# Substitutions in a minibinder against a Halomonas UmuC domain-containing protein

The binder covered a mostly helical surface of a UmuC domain-containing protein from Halomonas, where aromatic and aliphatic side chains lie among arginines and acidic residues. All structures and binding outcomes were computed, and none was measured.

Target sequence: MIGLVDCNSFYVSCERVFQPRLNGLAVGVLSNNDGCVIALSTELKALGIKMGTPAFEIQHLVRQGRLQLLSSNYELYGDMSQRVQEVLEEFSAGVEPYSIDEMFVRFDGFEPGMLLDHARQLHHKVRQYTGIPVCVASPPRAPWPSSPTGQQRRSPPMAVCAY

Starting binder, 81 residues: MSEEAELARKLYKVIEEEIKRRGPRPKQTVEDIQLLYALRQARDSGSIEDLFERIKNARPDMSEEEVKRLVEELIERAEKQ

In silico complex, binder last:
Amino acid sequence: MIGLVDCNSFYVSCERVFQPRLNGLAVGVLSNNDGCVIALSTELKALGIKMGTPAFEIQHLVRQGRLQLLSSNYELYGDMSQRVQEVLEEFSAGVEPYSIDEMFVRFDGFEPGMLLDHARQLHHKVRQYTGIPVCVASPPRAPWPSSPTGQQRRSPPMAVCAY
Amino acid sequence: MSEEAELARKLYKVIEEEIKRRGPRPKQTVEDIQLLYALRQARDSGSIEDLFERIKNARPDMSEEEVKRLVEELIERAEKQ
Repeated sequence: MIGLVDCNSFYVSCERVFQPRLNGLAVGVLSNNDGCVIALSTELKALGIKMGTPAFEIQHLVRQGRLQLLSSNYELYGDMSQRVQEVLEEFSAGVEPYSIDEMFVRFDGFEPGMLLDHARQLHHKVRQYTGIPVCVASPPRAPWPSSPTGQQRRSPPMAVCAY
Repeated sequence: MSEEAELARKLYKVIEEEIKRRGPRPKQTVEDIQLLYALRQARDSGSIEDLFERIKNARPDMSEEEVKRLVEELIERAEKQ
């Protein structure tokens, strides 16, 4: 069985771990190159701000205290991504990173009826050891790296997400 | 490098090495990571002037007295390096 772990608004989540005062606030992370929004908290999305918005277009909202913008810290995000991967490796049958915030995990040897409980465990452990909220999902079909023999079993869709 | 910048670098290194001695990263706590990040900010700035506030902001679970004691201990350990 293959699952997908997706780190919710990853750069914002990383920043919140180290600035807990940002929890619950409208927060965006900017690219260092052109000062555009590359990650948004749920609260920032609720203000109608979208990916790619230039900071200068919303600076008036910052001055009004309605949102906060942070410079990106790619060294931090890389370190936290590796920490998430290491936790997943401890509590799964294997991990294949897909990107900095998405990873495939193996649930080899688990019965389909136990997958939801295992996804909850992974979510809990990642949160406990990194502070990063994740979604753990099992797609209805497992098209990811399958055996050349084609011996893939399908499982029911499931997802465990945190805020 | 200035004496302050060198001290900031040593503070980060001392704690990074201590945390690594505990074993693989999955056994490191969020609190340890929060502290390490505060010390990394001091290292990157080359200054320890705001070290108390950096640690207090990174570790809201610690009282002000606990943070003060920790800062004093870390500086003392770093100066003995």

In the starting model, the binder's second helix placed I33, Q34 and Y37 against target F18. The preceding loop reached target R83, E86 and V87, while binder N57 and P60 met target R21 and P20, respectively. Each step made substitutions in the parent, the best binder up to that point, and was compared with it.

## 1. A8V/Q28W/I33A

In the computational screen, A8V/Q28W/I33A was predicted to weaken binding. The complex could not be modelled reliably. In the parent, loop residue Q28 hydrogen-bonded to target R83, I33 lay against target F18 and R83, and A8 made no consistent contact. Alanine at 33 may have left a gap, although no substitution was isolated.

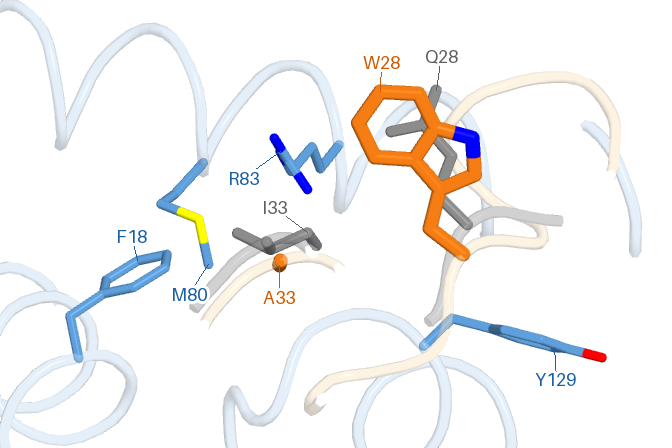
Binder I33A and Q28W near target F18, M80, R83 and Y129, with old side chains gray, new ones orange and target residues blue. Only one of the repeated predictions is pictured each time, with dashes for its possible hydrogen bonds; the text counts only contacts that most of the models share.

## 2. Q28L/I33Y/Q34R

Q28L/I33Y/Q34R amounted to a predicted downgrade, again without a trustworthy model. Leucine cannot reproduce the side-chain hydrogen bond of Q28, tyrosine might crowd position 33, and arginine could disturb the hydrogen bond from Q34 to the target V17 backbone.

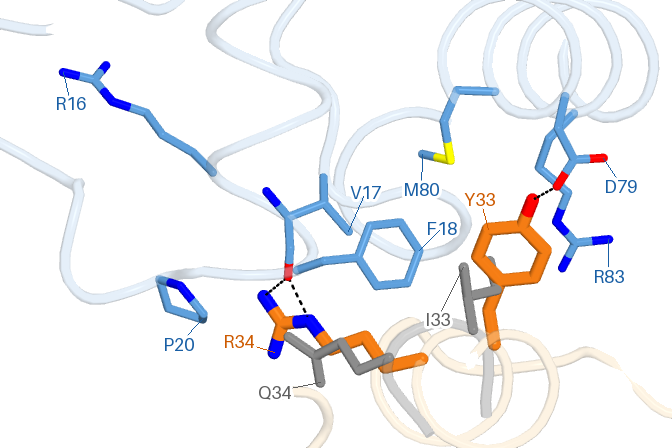
I33Y and Q34R near target V17, F18 and R83.

## 3. Q28W/L39A

Introducing Q28W/L39A greatly raised predicted affinity, and this variant became the parent. W28 rested against target R83 in place of the hydrogen bond, plausibly because a broad aromatic ring suits arginine's flat, charged end. Position 39, in helix 2, had no consistent contact before or after.

Binder K27 gained contact with target Y129, and Y37 gained a hydrogen bond to target D79. Binder R25 stopped leaning on target R83, and V30 left target Y129. Tryptophan was the likelier contributor, but was not tested alone.

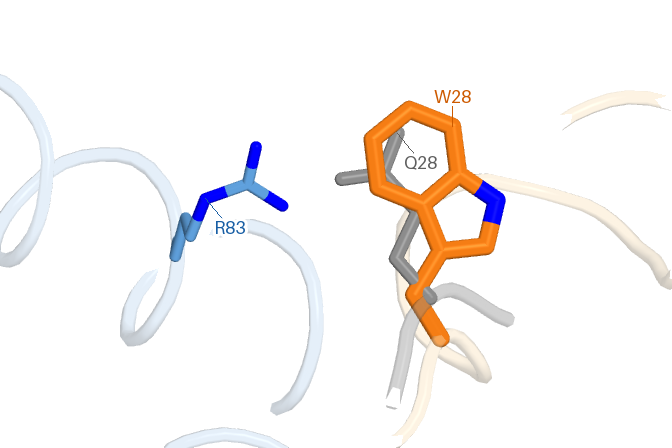
Q28W beside target R83.

## 4. V30L/I33L

V30L/I33L probably impaired binding severely, according to the prediction. At the start of helix 2, V30 had touched target T130, whereas the longer leucine met target G131 instead. L33 kept target F18 and R83 and added M80, and binder R25 settled against target E86. These additions evidently did not compensate, perhaps because position 30 had shifted.

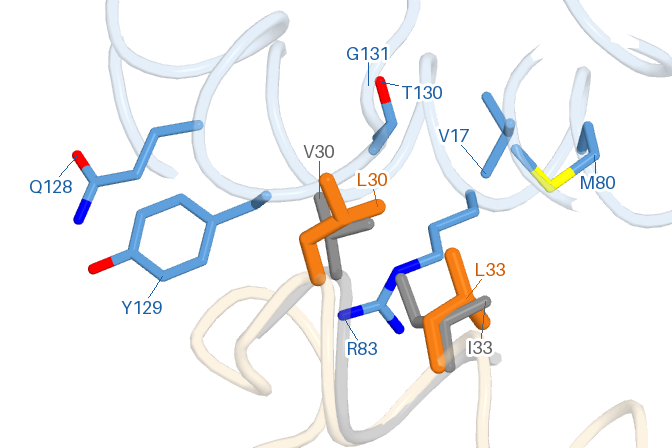
I33L and V30L near target M80, R83, T130 and G131.

## 5. E6R/I33L

Given E6R/I33L, the binder was expected to bind better, and both substitutions were carried forward. L33 touched target F18 and R83 as isoleucine had, while position 6 in helix 1 remained without regular contact. The contacts did not explain the gain, but the result pointed to V30L as the liability in step 4.

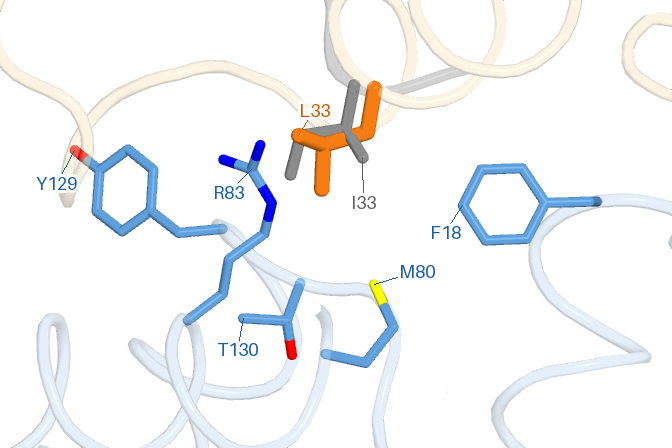
I33L near target F18, M80 and R83.

## 6. K27I/N57D

The screen predicted weaker binding for K27I/N57D. Loop residue K27 had lain against target E90 and Y129, and isoleucine held neither contact. Lysine's long chain and positive tip may suit this aromatic and acidic pair. In helix 3, D57 only grazed target residues 18–21, as asparagine had.

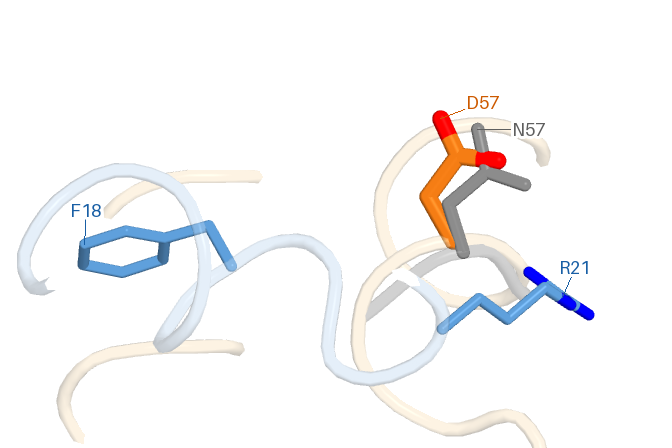
N57D near target F18 and R21.

## 7. K27I/P60L

K27I/P60L registered as a predicted downgrade. I27 lost target E90 and merely brushed Y129. In the loop after helix 3, P60 had touched target P20 and R21, but leucine kept only P20. Either loss could have contributed.

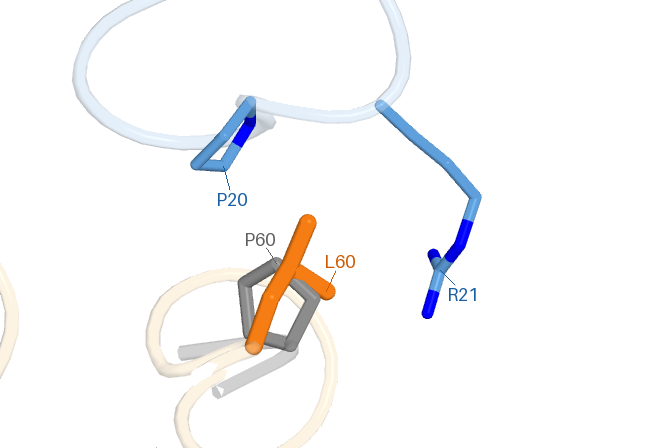
P60L beside target P20 and R21.

## 8. K27I/K80A

Introducing K27I/K80A sharply lowered computed affinity. I27 retained target Y129 but lost E90, while position 80 in helix 4 had no consistent contact in either form. Removing two positive charges may have mattered, but the contacts did not account for so large a drop.

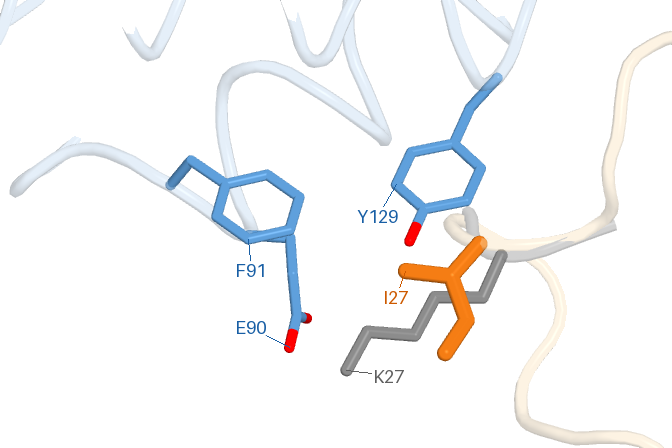
K27I near target E90, F91 and Y129.

## 9. G23N/K27I/N57D

For G23N/K27I/N57D, the prediction was a probable impairment. Here I27 kept target E90 and Y129 and added V87. Binder R25 moved its salt bridge from target E86 to E90 and drew away from target R83. Loop position 23 still made no regular contact, and position 57 remained marginal. Hydrophobic contact at 27 apparently did not replace what lysine offered, though G23N might also have strained the loop.

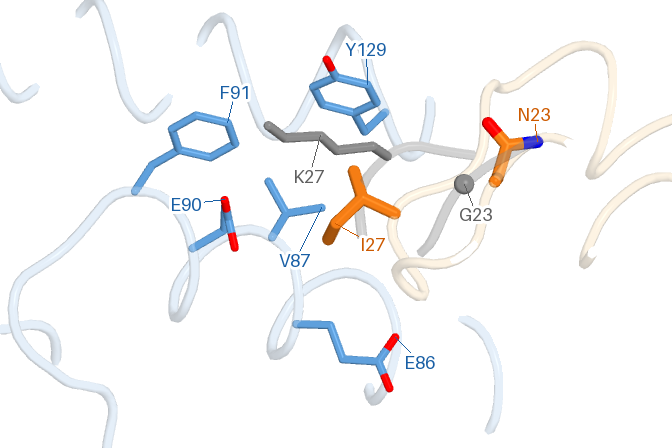
K27I and G23N near target E86, V87, E90 and Y129.

## 10. R25W/V30T

With R25W/V30T, the binder was expected to bind far worse, and its placement became uncertain. R25 had formed a salt bridge with target E86, despite lying near the like-charged target R83. Tryptophan cannot form that bridge, and threonine added polarity where V30 had met target T130.

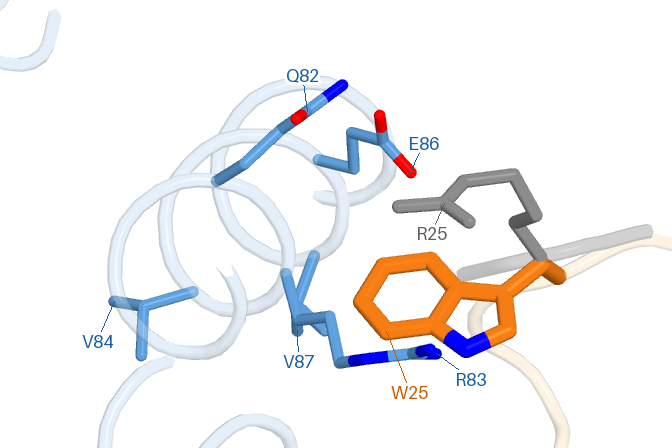
R25W near target R83, E86 and V87.

## 11. P26M/Q34R

In the screen, P26M/Q34R was predicted to weaken binding greatly, and no dependable complex emerged. P26 had rested on target E86 and V87, and its ring may have stiffened the loop. Q34R again replaced the glutamine that touched target F18 and hydrogen-bonded to the target V17 backbone.

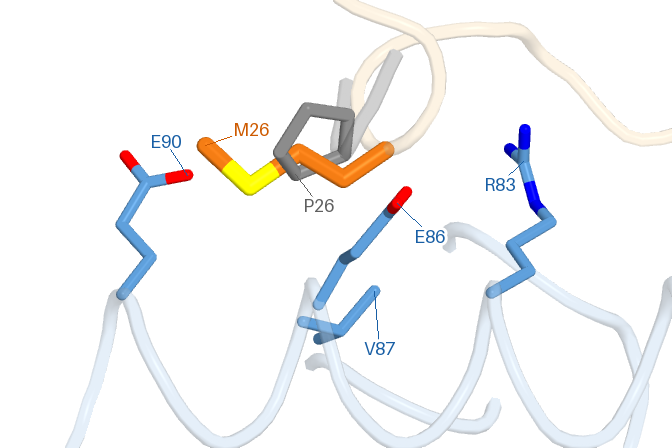
P26M near target E86, V87 and E90.

## 12. W28E/L33W/Q34Y

W28E/L33W/Q34Y represented a major predicted downgrade, with no reliable binding geometry. Glutamate could in principle pair with target R83, but it removed the ring that had covered that residue. Two bulky aromatics at 33 and 34 may also have overfilled the space around target F18.

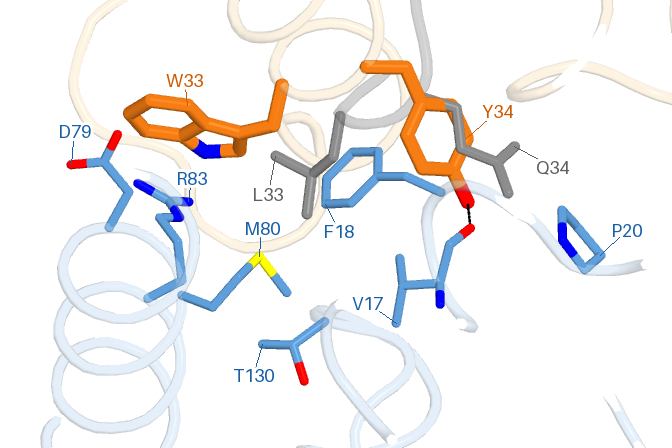
L33W and Q34Y near target V17, F18, M80 and R83.

## 13. E31P/N57D/P60L

Introducing E31P/N57D/P60L raised predicted affinity, making this variant the parent. D57 formed a salt bridge with target R21, which asparagine had only skimmed, and L60 kept the contacts with target P20 and R21. Position 31 had no regular contact before or after, though proline can suit a helix's first turn.

The salt bridge offered a plausible explanation, without isolating N57D. Both N57D and P60L had previously accompanied K27I, and in those models D57 had formed no such bridge.

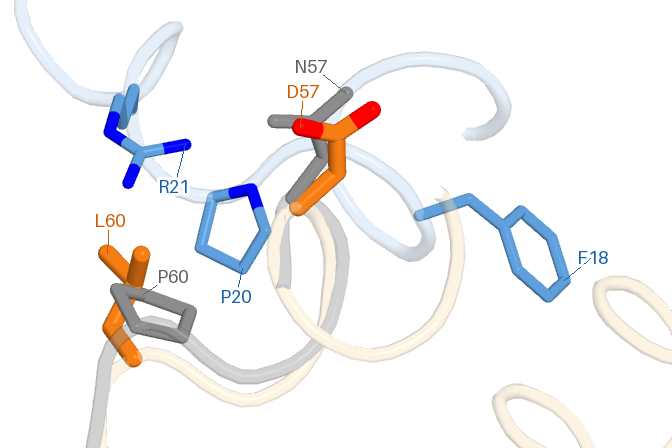
N57D and P60L near target F18, P20 and R21.

## 14. P26G/K27I

P26G/K27I was modelled as a probable severe impairment. Glycine lost proline's contacts with target E86 and V87, although I27 still touched target E90 and Y129, and binder T29 gained target Y129. A looser loop and the missing positive charge may both have contributed.

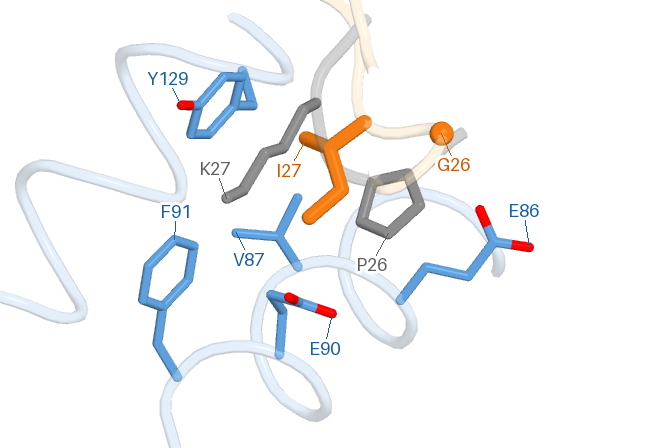
K27I and P26G near target E86, V87, E90 and Y129.

## 15. I19L/K27I/S45A

Given I19L/K27I/S45A, the binder was expected to bind worse. I27 lost target E90 and kept only a glancing contact with Y129. Positions 19 and 45, in helices 1 and 2, never engaged the target consistently, leaving K27I the likeliest cause.

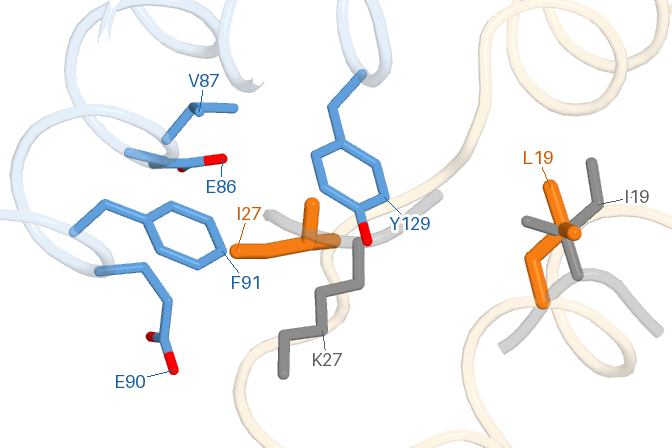
K27I and I19L, shown with target V87, E90 and Y129.

## 16. K27I/D44N

The screen predicted much weaker binding for K27I/D44N. I27 again lost target E90 and scarcely reached Y129, and neighbouring P26 lost target E86, suggesting a wider disturbance of the loop. Position 44 in helix 2 had no lasting contact with either side chain.

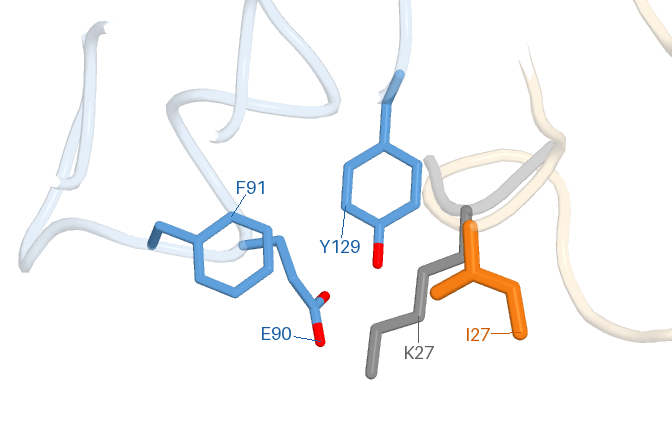
K27I near target E90, F91 and Y129.

## 17. P26G/E53Q

P26G/E53Q counted as a predicted downgrade. Where proline had rested on target E86 and V87, glycine only skimmed target V87, E90 and Y129. Position 53 in helix 3 lacked regular contact throughout. Because K27 was retained, the result suggested that proline mattered in its own right.

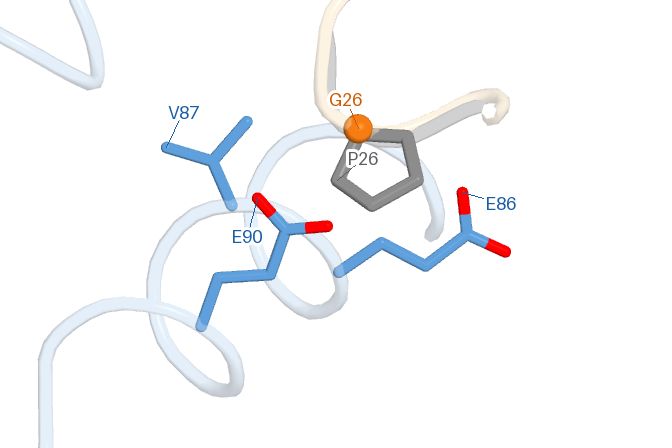
P26G near target E86, V87 and E90.

## 18. K27I/Q41V/E64D

Introducing K27I/Q41V/E64D lowered computed affinity. I27 gave up target E90 and most of its contact with Y129, while binder L33 gained target M80. Positions 41 and 64, in helices 2 and 4, had no consistent contact before or after. Every variant containing K27I thus fell below its parent, although the substitution was never tested alone.

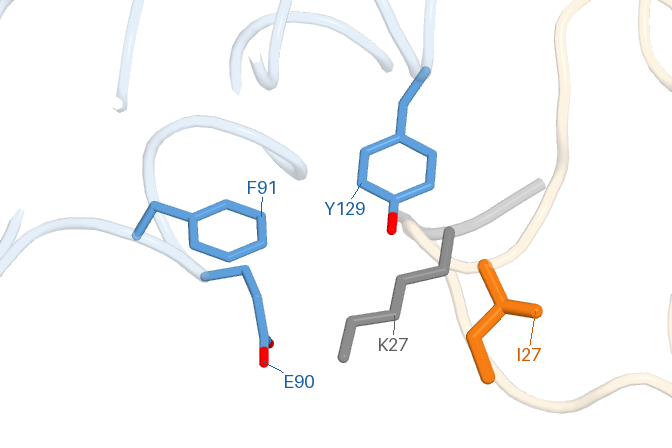
K27I near target E90, F91 and Y129.

## Final design and preferences of the target

The best design came from step 13 and carried E6R/Q28W/E31P/I33L/L39A/N57D/P60L. It was predicted to bind far better than the starting binder, with a confidently modelled interface.

Final binder: MSEEARLARKLYKVIEEEIKRRGPRPKWTVPDLQLLYAARQARDSGSIEDLFERIKDARLDMSEEEVKRLVEELIERAEKQ

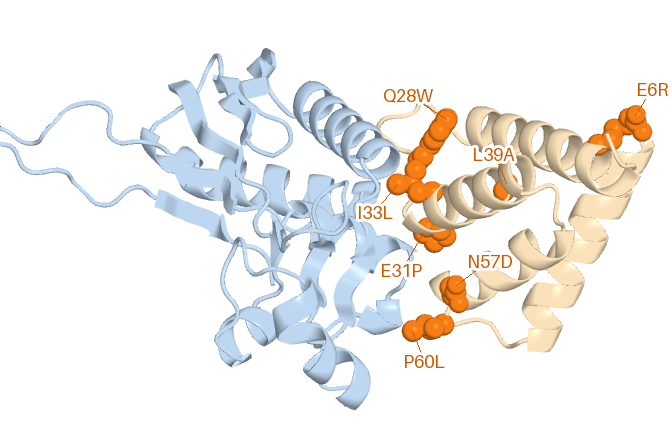
The final complex, with the target pale blue, the binder pale orange and side chains differing from the start as orange spheres.

In the binder's first contact loop, the predictions favored arginine at 25 to pair with target E86, proline at 26 against target E86 and V87, lysine at 27 across target E90 and Y129, and tryptophan at 28 over target R83.

In helix 2, they favored a compact valine at 30 against target T130, a medium aliphatic side chain at 33 between target F18 and R83, and glutamine at 34 to hydrogen-bond to the target V17 backbone. Binder Y37 and R40, never varied, engaged target D79 in the final model, and Y37 also touched target F18 and L76. Further along, the favored design paired aspartate at 57 with target R21 and set leucine at 60 against target P20 and R21.

The predictions argued against isoleucine at 27, glycine or methionine at 26, leucine or threonine at 30, alanine or aromatics at 33, and replacing R25, W28 or Q34. Because substitutions were always combined, these preferences remained inferences, best supported where the same result recurred, as at position 27.